A phenylalanine, flanked on its helix by isoleucine and leucine side chains, marks a greasy patch on the target, a polymerase nucleotidyl transferase domain-containing protein from the TACK group. Charged residues lie around it, and a helical minibinder of 75 residues is modelled across both. All structures and binding effects here are computed rather than measured, and may be mistaken.

The target's sequence: MYRHIEYLKKTRKDLEENLEKYLSDLKSLAEKHGGKAYIFGSYLRGENIAASDIDILIEIPDNIDRLSVLHEARKVAPNTRIEIHVLNKRDAEIFKELIKDYKEITQNGKHEK

The starting binder's sequence: NRRARRRRIRKMLRVVMKLFEDAELNGAGELSLEEFEAQLEEFGALAGIADDDEEDQELVRKFYNFYRSLRRRSR

Predicted structure:
């Protein structure tokens, strides 16, 4: 029980210390494949990062294998508090319409819409 | 409530993406709307949705249509 709580504290601390690096690396990964990366969810609204998951959308061209990019992204940002979604551009547009609030990840792990 | 609605949207989205990944990996067949709703309920994505709330029912149908769209393009 207490061992599990210590694990959760470790993933929270890792996220707080490394989130900017993870976002920058996810952006670079998306661009490597000719795509873009976006952040959405509670982090975008300034809610407590330690109490909330970080939600990422990576959009890629149709000719790029979705699952391959998904597995690469999970290796680049290996914190389980980061929820990663990969879609082609057409499906990503539908995804963005459903969530409504999102921002593109730009240089140095910052984001803009 | 806007916060609760956004949480439901995020949960529904996670279910859709899970079902799509399962279809890609395991060849699972397309769910009917009723089966899709059962999956949403199992994962707690329907918590607080009233059966007579037209806006919430339309949201469920939008996510079902998205799920079907993802599956049909991957085939």
């Amino acid at each position: 029980m207490y061992r599990h709580i210590e694990y959760l504290k470790k993933t929270r601390k890792d996220l707080e210390e490394n989130l900017e690096k993870y976002l920058s690396d996810l952006k670079s990964l998306a661009e490597k494949h000719g795509g873009k990366a976006y952040i959405f969810g509670s982090y975008l609204r300034g809610e407590n990062i330690a109490a909330s998951d970080i939600d990422i959308l990576i959009e890629i061209p149709d000719n790029i294998d979705r699952l391959s990019v998904l597995h690469e992204a999970r290796k680049v940002a290996p914190n389980t508090r980061i929820e990663i979604h990969v879609l082609n551009k057409r499906d990503a547009e539908i995804f963005k319409e459903l969530i409504k609030d999102y921002k593109e990840i730009t240089q140095n792990g910052k984001h803009e819409k | 409530n806007r916060r609760a609605r956004r949480r439901r949207i995020r949960k529904m989205l996670r279910v859709v993406m899970k079902l799509f990944e399962d279809a890609e990996l395991n060849g699972a067949g397309e769910l009917s709307l009723e089966e899709f709703e059962a999956q949403l309920e199992e994962f707690g994505a329907l918590a607080g949705i009233a059966d007579d709330d037209e806006e919430d029912q339309e949201l469920v149908r939008k996510f079902y249509n998205f799920y079907r769209s993802l599956r049909r393009r991957s085939r």

Each design makes substitutions in the baseline, the best binder so far, and is compared with it.

Would E24D with L70I make the binder hold on more firmly? Binder E24 forms a salt bridge with target R66 and rests on L67, while binder L70 lies against target D91. No, the predicted hold is far weaker. The model cannot place this design reliably, so no new contacts explain the loss.

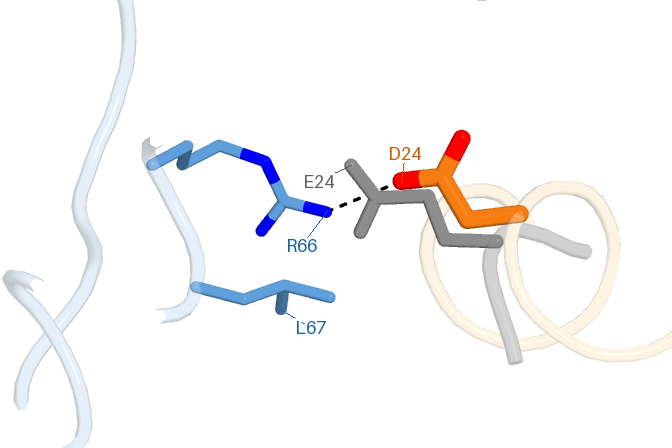
E24D beside target R66 and L67, with the old side chain in gray, the new one in orange and target residues in blue. Here and below, any dashes link polar atoms that lie close in one sampled model; only those that persist from model to model count as bonds in the text.

What happens to binding with R14M and L70E? Binder R14 pairs with target D53 and D55 and touches E83, and binder L70 meets target D91. It likely falls sharply. Again no dependable pose emerges. Both designs so far replace the binder's L70, which may be particular about its side chain, but neither tests it alone.

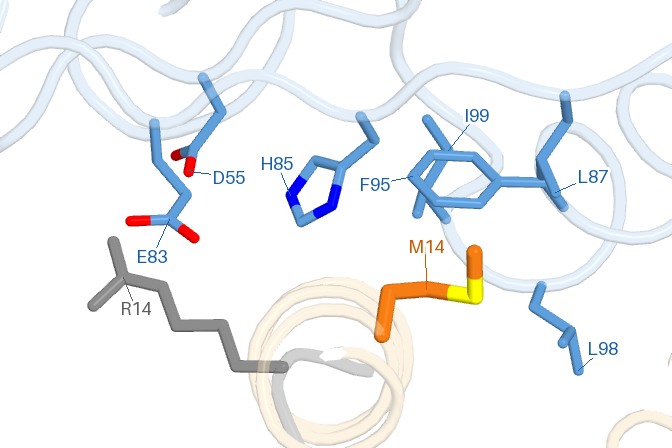
R14M, laid onto the earlier design's pose, near target D55, E83, H85 and L87.

Is the binder worse after F20Y and E21D? Its F20 lies against target R66, and its E21 pairs with target R74. No, it is predicted to bind better, and both substitutions enter the baseline. Y20 keeps target R66 and adds L87, while the shorter D21 switches its salt bridge to R66 and touches L67. Gathering an aromatic ring and another acid around that arginine plausibly helps.

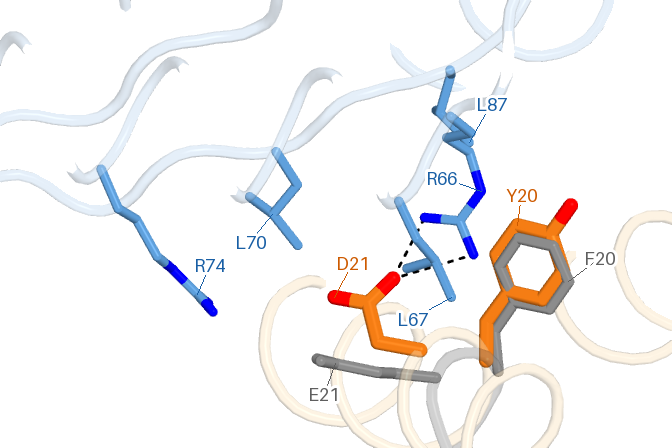
F20Y and E21D among target R66, L67, R74 and L87.

Would R2E with R10E be a step backward? Binder R2 has no lasting contact, and R10 pairs with target D55. No, it is a predicted step forward, and both are carried on. E2 stays free, but E10 settles against target F40 and G41 and pairs with R45, despite having D55 nearby. Binder R3 now reaches target E47, and binder R6 pairs with target D101. Less positive charge near target R45 may suit this arginine-rich helix.

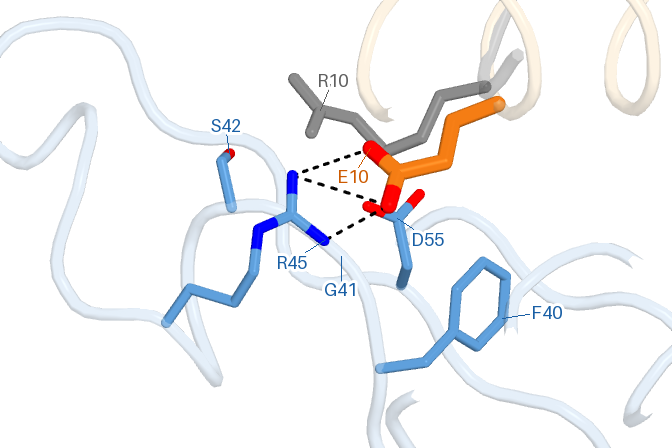
R10E with target F40, G41, R45 and D55.

Is the version with E34A and S69R a better binder than the baseline? Neither binder E34 nor S69 touches the target consistently. No, the two are predicted to be on par, and the baseline stays. A34 makes no contact, while R69 pairs with target D91 and leans on I94. An added salt bridge need not pay, perhaps because exposed charges are already well served by water.

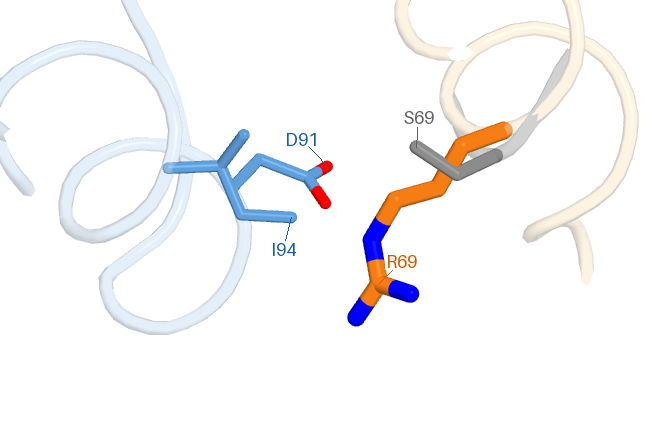
S69R beside target D91 and I94.

Would E24Q and F66S tighten the grip? Binder E24 meets target R66 and L67, and binder F66 covers target I94, F95 and L98. No, the computed grip is much looser. Q24 trades the salt bridge for a hydrogen bond, and S66 hardly reaches the greasy patch. Leaving that patch uncovered is a likely cost, though the lost charge may contribute.

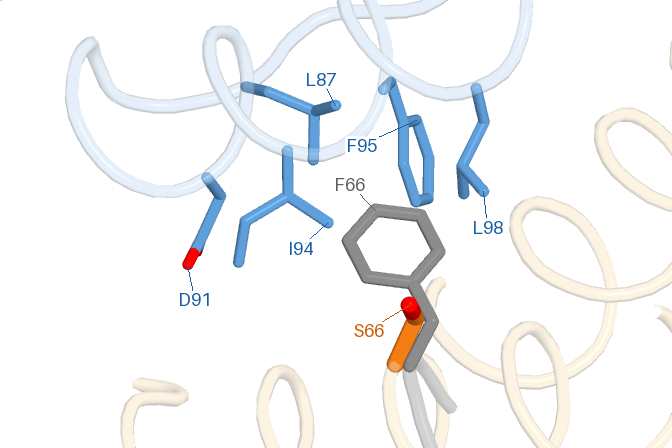
F66S facing target I94, F95 and L98.

How does binding respond to R14A with R73S? Binder R14 pairs with target D53 and D55, and binder R73 pairs with target D91 close to the like-charged R90. It likely stays put, and the baseline is unchanged. A14 only grazes target E83 and H85, and S73 scarcely meets R90 or D91. These salt bridges seem dispensable, unless the two substitutions offset each other.

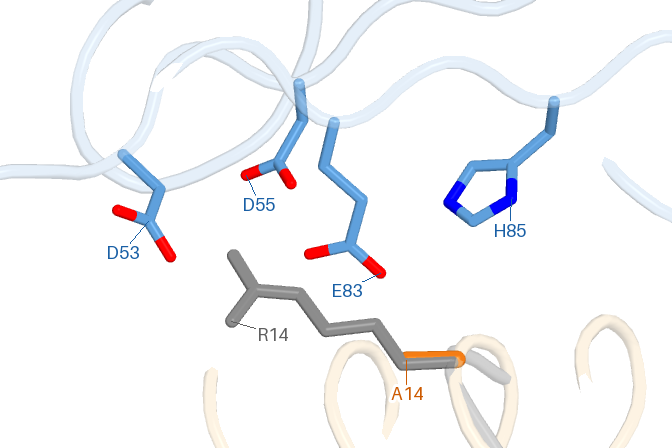
R14A near target D53, D55, E83 and H85.

Do F66L and L70M leave a worse binder? Binder F66 spans target I94, F95 and L98, and binder L70 touches target D91. Yes, a far worse one by prediction. M70 adds target L87, but L66 keeps only I94, and binder Y20 loses target L87. Leucine is hydrophobic too, yet probably lacks the breadth of the ring.

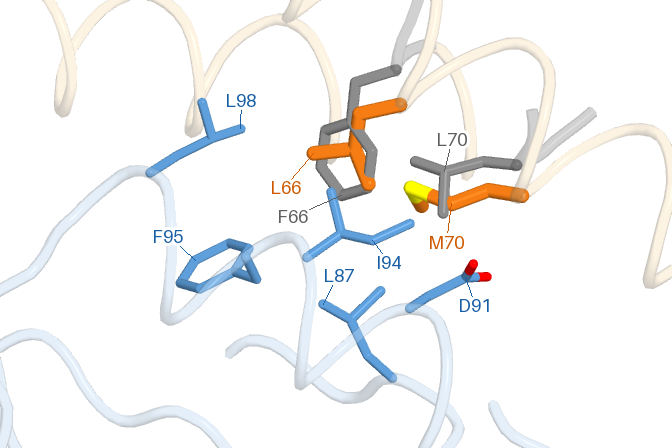
F66L and L70M with target L87, D91, I94, F95 and L98.

Is F66L a setback when paired with R3I? Binder R3 forms a salt bridge with target E47, and binder F66 sits on the greasy patch. Yes, predicted binding worsens. I3 barely brushes target E47, and L66 makes only glancing contact with target I94 and L98. Every design that shrinks binder F66 has lost ground, which points to the ring without isolating it.

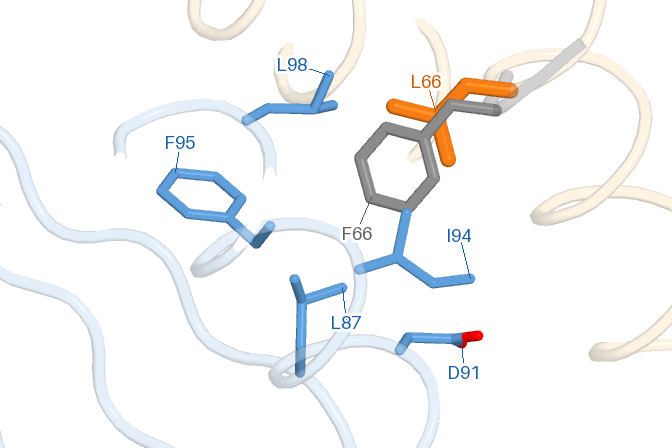
F66L opposite target I94, F95 and L98.

Does the version with R7Q and M17L outdo the baseline? Binder R7, near target R45, bonds to the side chain and backbone of E47, while binder M17 lies on target H85, L87 and F95. No, it is expected to be a much poorer binder. Q7 largely lets go, and L17 touches the same residues as methionine. The lost pairing or a stiffer, branched fit could be responsible, but the contacts do not settle it.

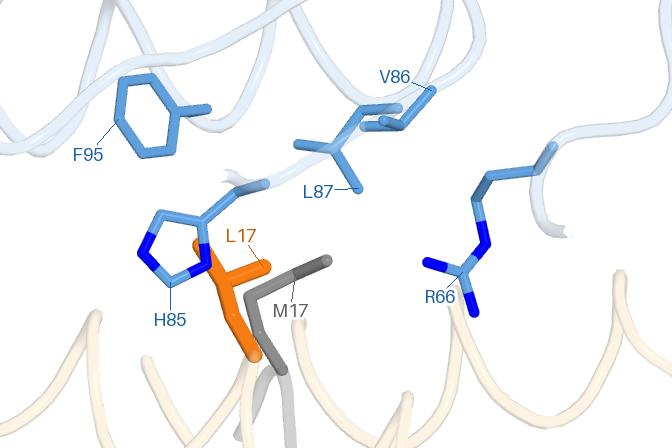
M17L against target H85, L87 and F95.

Would the binder hold more firmly with Y20W and D21G? Its Y20 rests on target R66 and L87, and its D21 pairs with R66 and touches L67. No, far less firmly in the model. W20 keeps the same partners, but G21 makes no lasting contact, and binder R7 loses its bonds to target E47. Glycine removes the acid and may also loosen the helix.

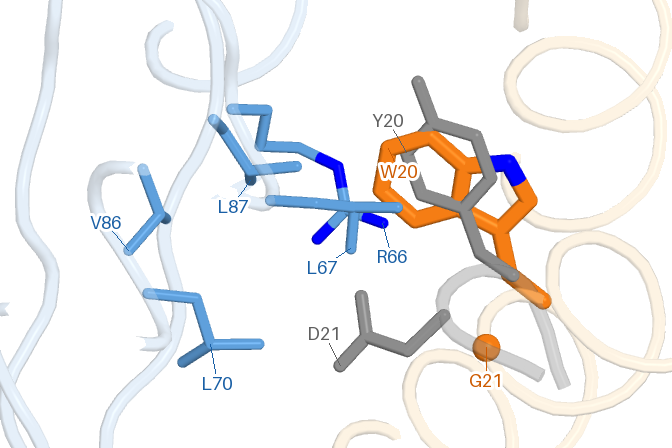
Y20W and D21G near target R66, L67 and L87.

What becomes of binding when Y20W comes with E10Y? Binder Y20 touches target R66 and L87, and binder E10 lies on target F40 and G41 while pairing with R45. It likely drops steeply. W20 again keeps its neighbors, and Y10 adds target I99 but gives up the salt bridge. Binder R6 also moves from target D101 to E47. Extra bulk apparently cannot replace the charge, and tryptophan may itself fit poorly.

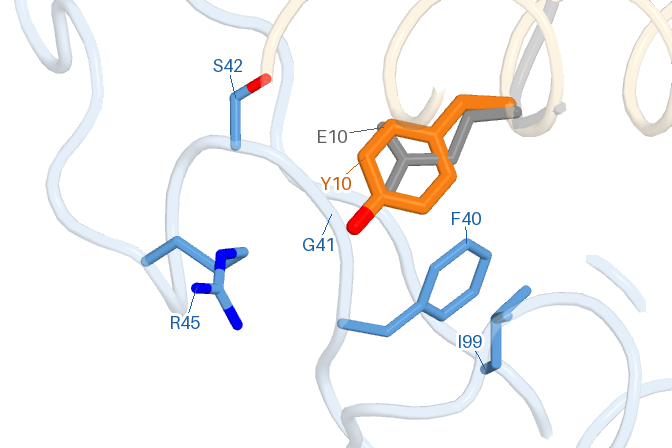
E10Y with target F40, G41, R45 and I99.

Is the binder worse for E10Q and D21Q? Its E10 and D21 pair with target R45 and R66, respectively. Yes, it is predicted to bind far worse. Q10 still touches target G41 and hydrogen-bonds to R45 and D55, while Q21 only skims target L70 and R74. Neutral amides seem poor stand-ins for acids facing these arginines, though their separate costs are unknown.

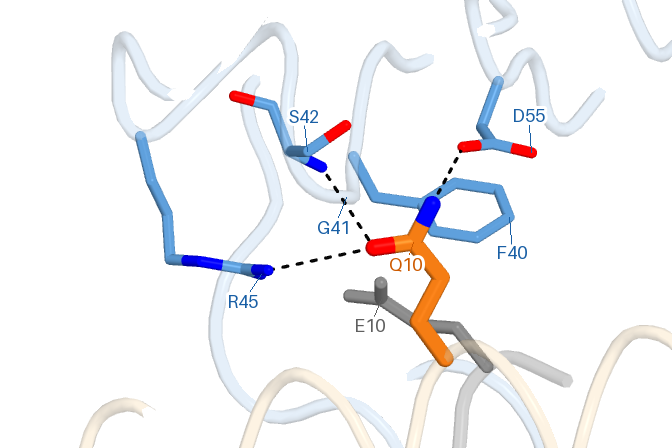
E10Q beside target G41, R45 and D55.

Would Y20E with D21E set the binder back? Binder Y20 and D21 both engage target R66, and also touch L87 and L67, respectively. Yes, predicted binding worsens greatly. E20 hardly meets target R66, and E21 turns to R74, as in the starting binder. Negative charge alone seems insufficient here, since the ring's packing is gone and the longer acid finds a different partner.

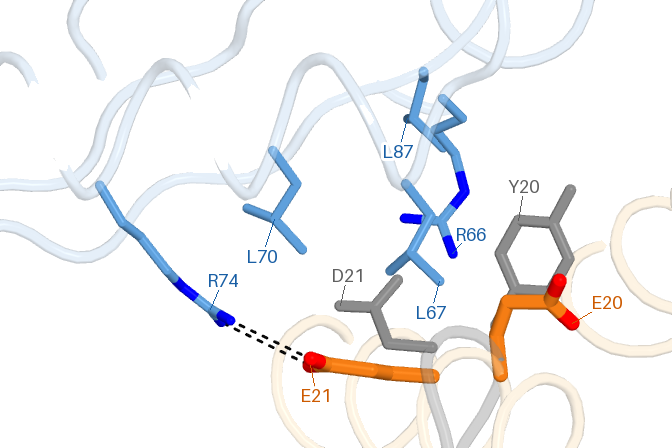
Y20E and D21E among target R66, L67, R74 and L87.

Is the design with R14H and D21R better than the baseline? Binder R14 pairs with target D53 and D55, and binder D21 with target R66. No, it is modelled as much poorer. H14 just brushes target E83, and R21 sits near the like-charged target R74. Since an earlier design tolerated losing R14, the charge reversal is the likelier cause.

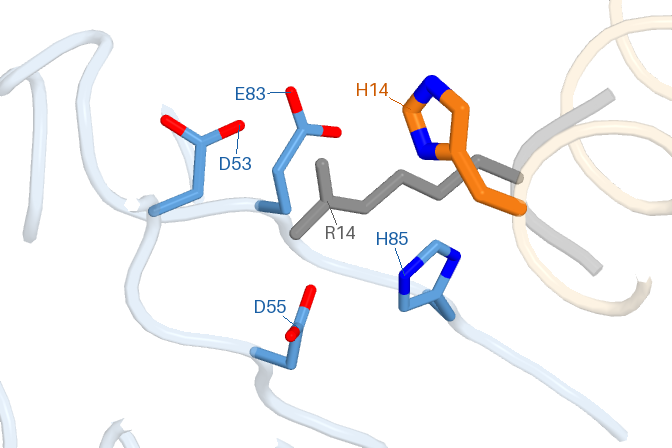
R14H near target D53, D55, E83 and H85.

Would R7G and D21E give a firmer hold? Binder R7 bonds to target E47, and binder D21 meets target R66 and L67. No, the expected hold is far weaker. G7 loses contact, E21 again pairs with target R74, and binder Y20 slips off target L87. The short reach of aspartate may matter, although a glycine in the helix could also be costly.

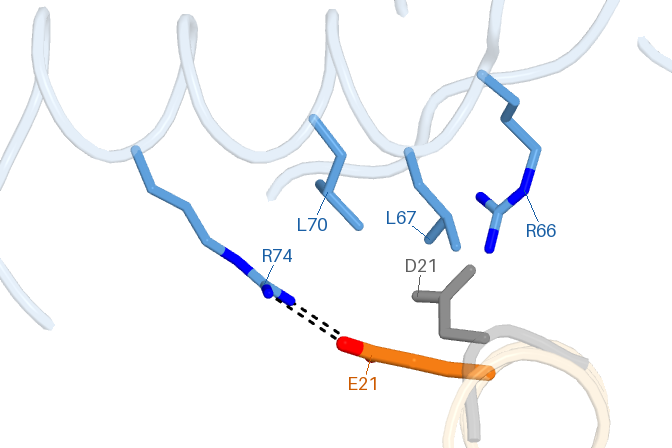
D21E with target R66, L67 and R74.

What do F63I and S69R do to binding? Binder F63 lies against target L98, and S69 has no regular partner. It likely goes up, and both join the baseline. I63 keeps target L98, which binder I9 now touches too. R69 pairs with target D91 and rests on I94, despite the nearby R90. S69R brought no gain alongside E34A, so better packing around I63 may be the difference, but F63I is not tested alone.

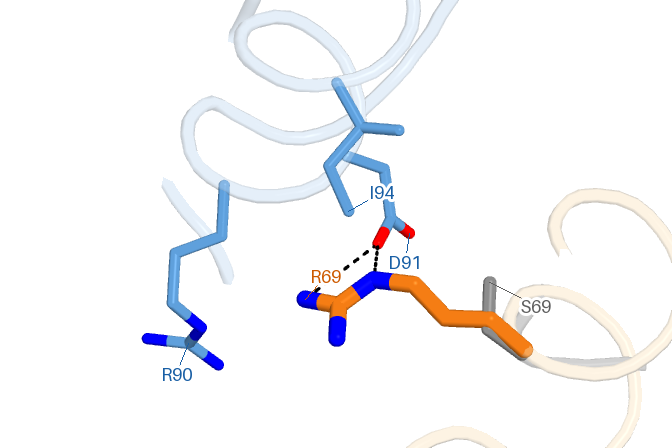
S69R among target R90, D91 and I94.

Is the binder worse after R6K and M17E? Its R6 hydrogen-bonds to the backbone of target I99, touches K100 and pairs with D101, while its M17 covers target H85, L87 and F95. Yes, it is predicted to bind worse. K6 keeps target D101 and touches R45, but loses the backbone bond. E17 pairs with target R66 and keeps H85, yet leaves L87 and F95. Methionine's long, flexible, nonpolar chain probably fits this spot better.

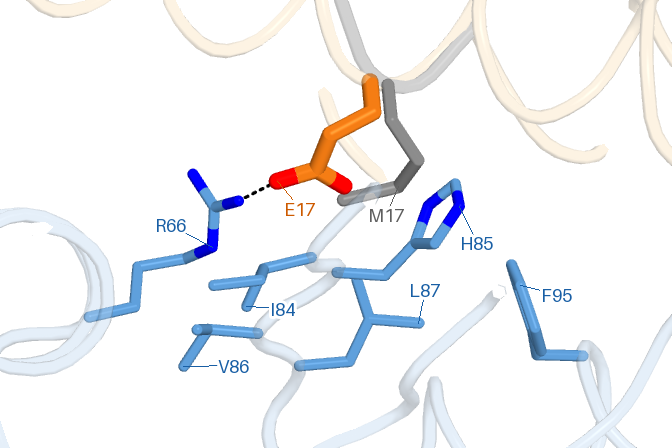
M17E near target R66, H85, L87 and F95.

Would D21S with E24Y be a step backward? Binder D21 and E24 both pair with target R66, and D21 also touches L67. Yes, computed binding declines, so the baseline stands. S21 only grazes target L67 and L70, and Y24 lies on L67. That packing seems not to repay leaving target R66 without these acids.

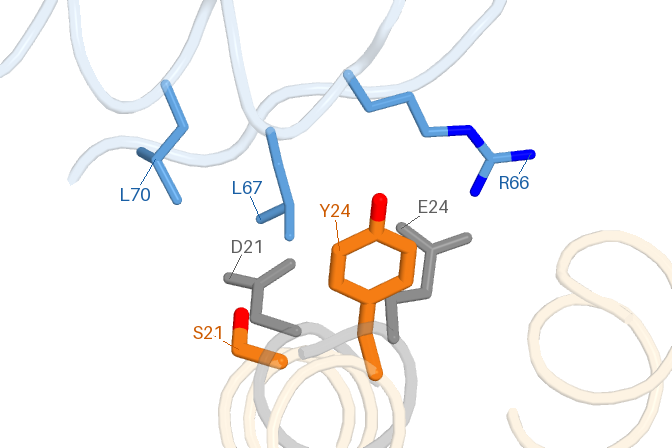
D21S and E24Y beside target R66, L67 and L70.

The best design overall carries R2E, R10E, F20Y, E21D, F63I and S69R. It is predicted to bind far better than the starting binder, with a confidently modelled interface.

Its sequence: NERARRRRIEKMLRVVMKLYDDAELNGAGELSLEEFEAQLEEFGALAGIADDDEEDQELVRKIYNFYRRLRRRSR

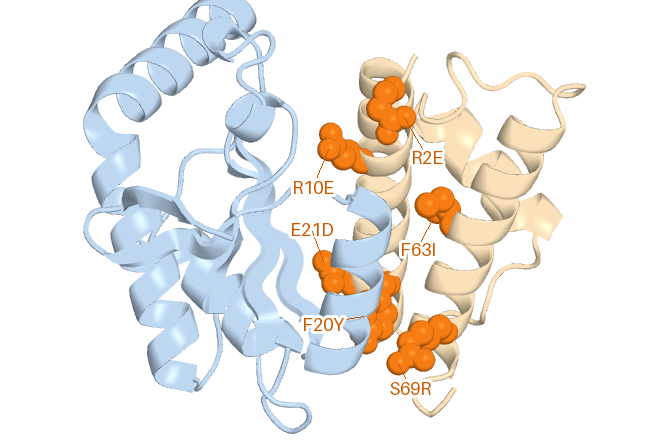
The final complex, with the target in pale blue, the binder in pale orange and the side chains that differ from the start as orange spheres.

What, then, does this target want from a binder? The predictions favor nonpolar cover over target L87, I94, F95 and L98, supplied by a phenylalanine at binder position 66 and a methionine at 17, with support from I9, L13, I63 and L70. They also favor acids facing the target's arginines: glutamate at binder position 10 for R45, and aspartate at 21 and glutamate at 24 for R66, beside a tyrosine at 20. Binder arginines 3, 6 and 7 meet target E47 and D101 and seem worth keeping, whereas those at 14 and 73 look more expendable.

The predictions argue against shrinking binder F66, replacing its M17 or L70, swapping Y20 for tryptophan or glutamate, putting glycine in the first helix, and neutralizing, reversing or lengthening D21. Because the substitutions come in pairs, each of these preferences remains an inference.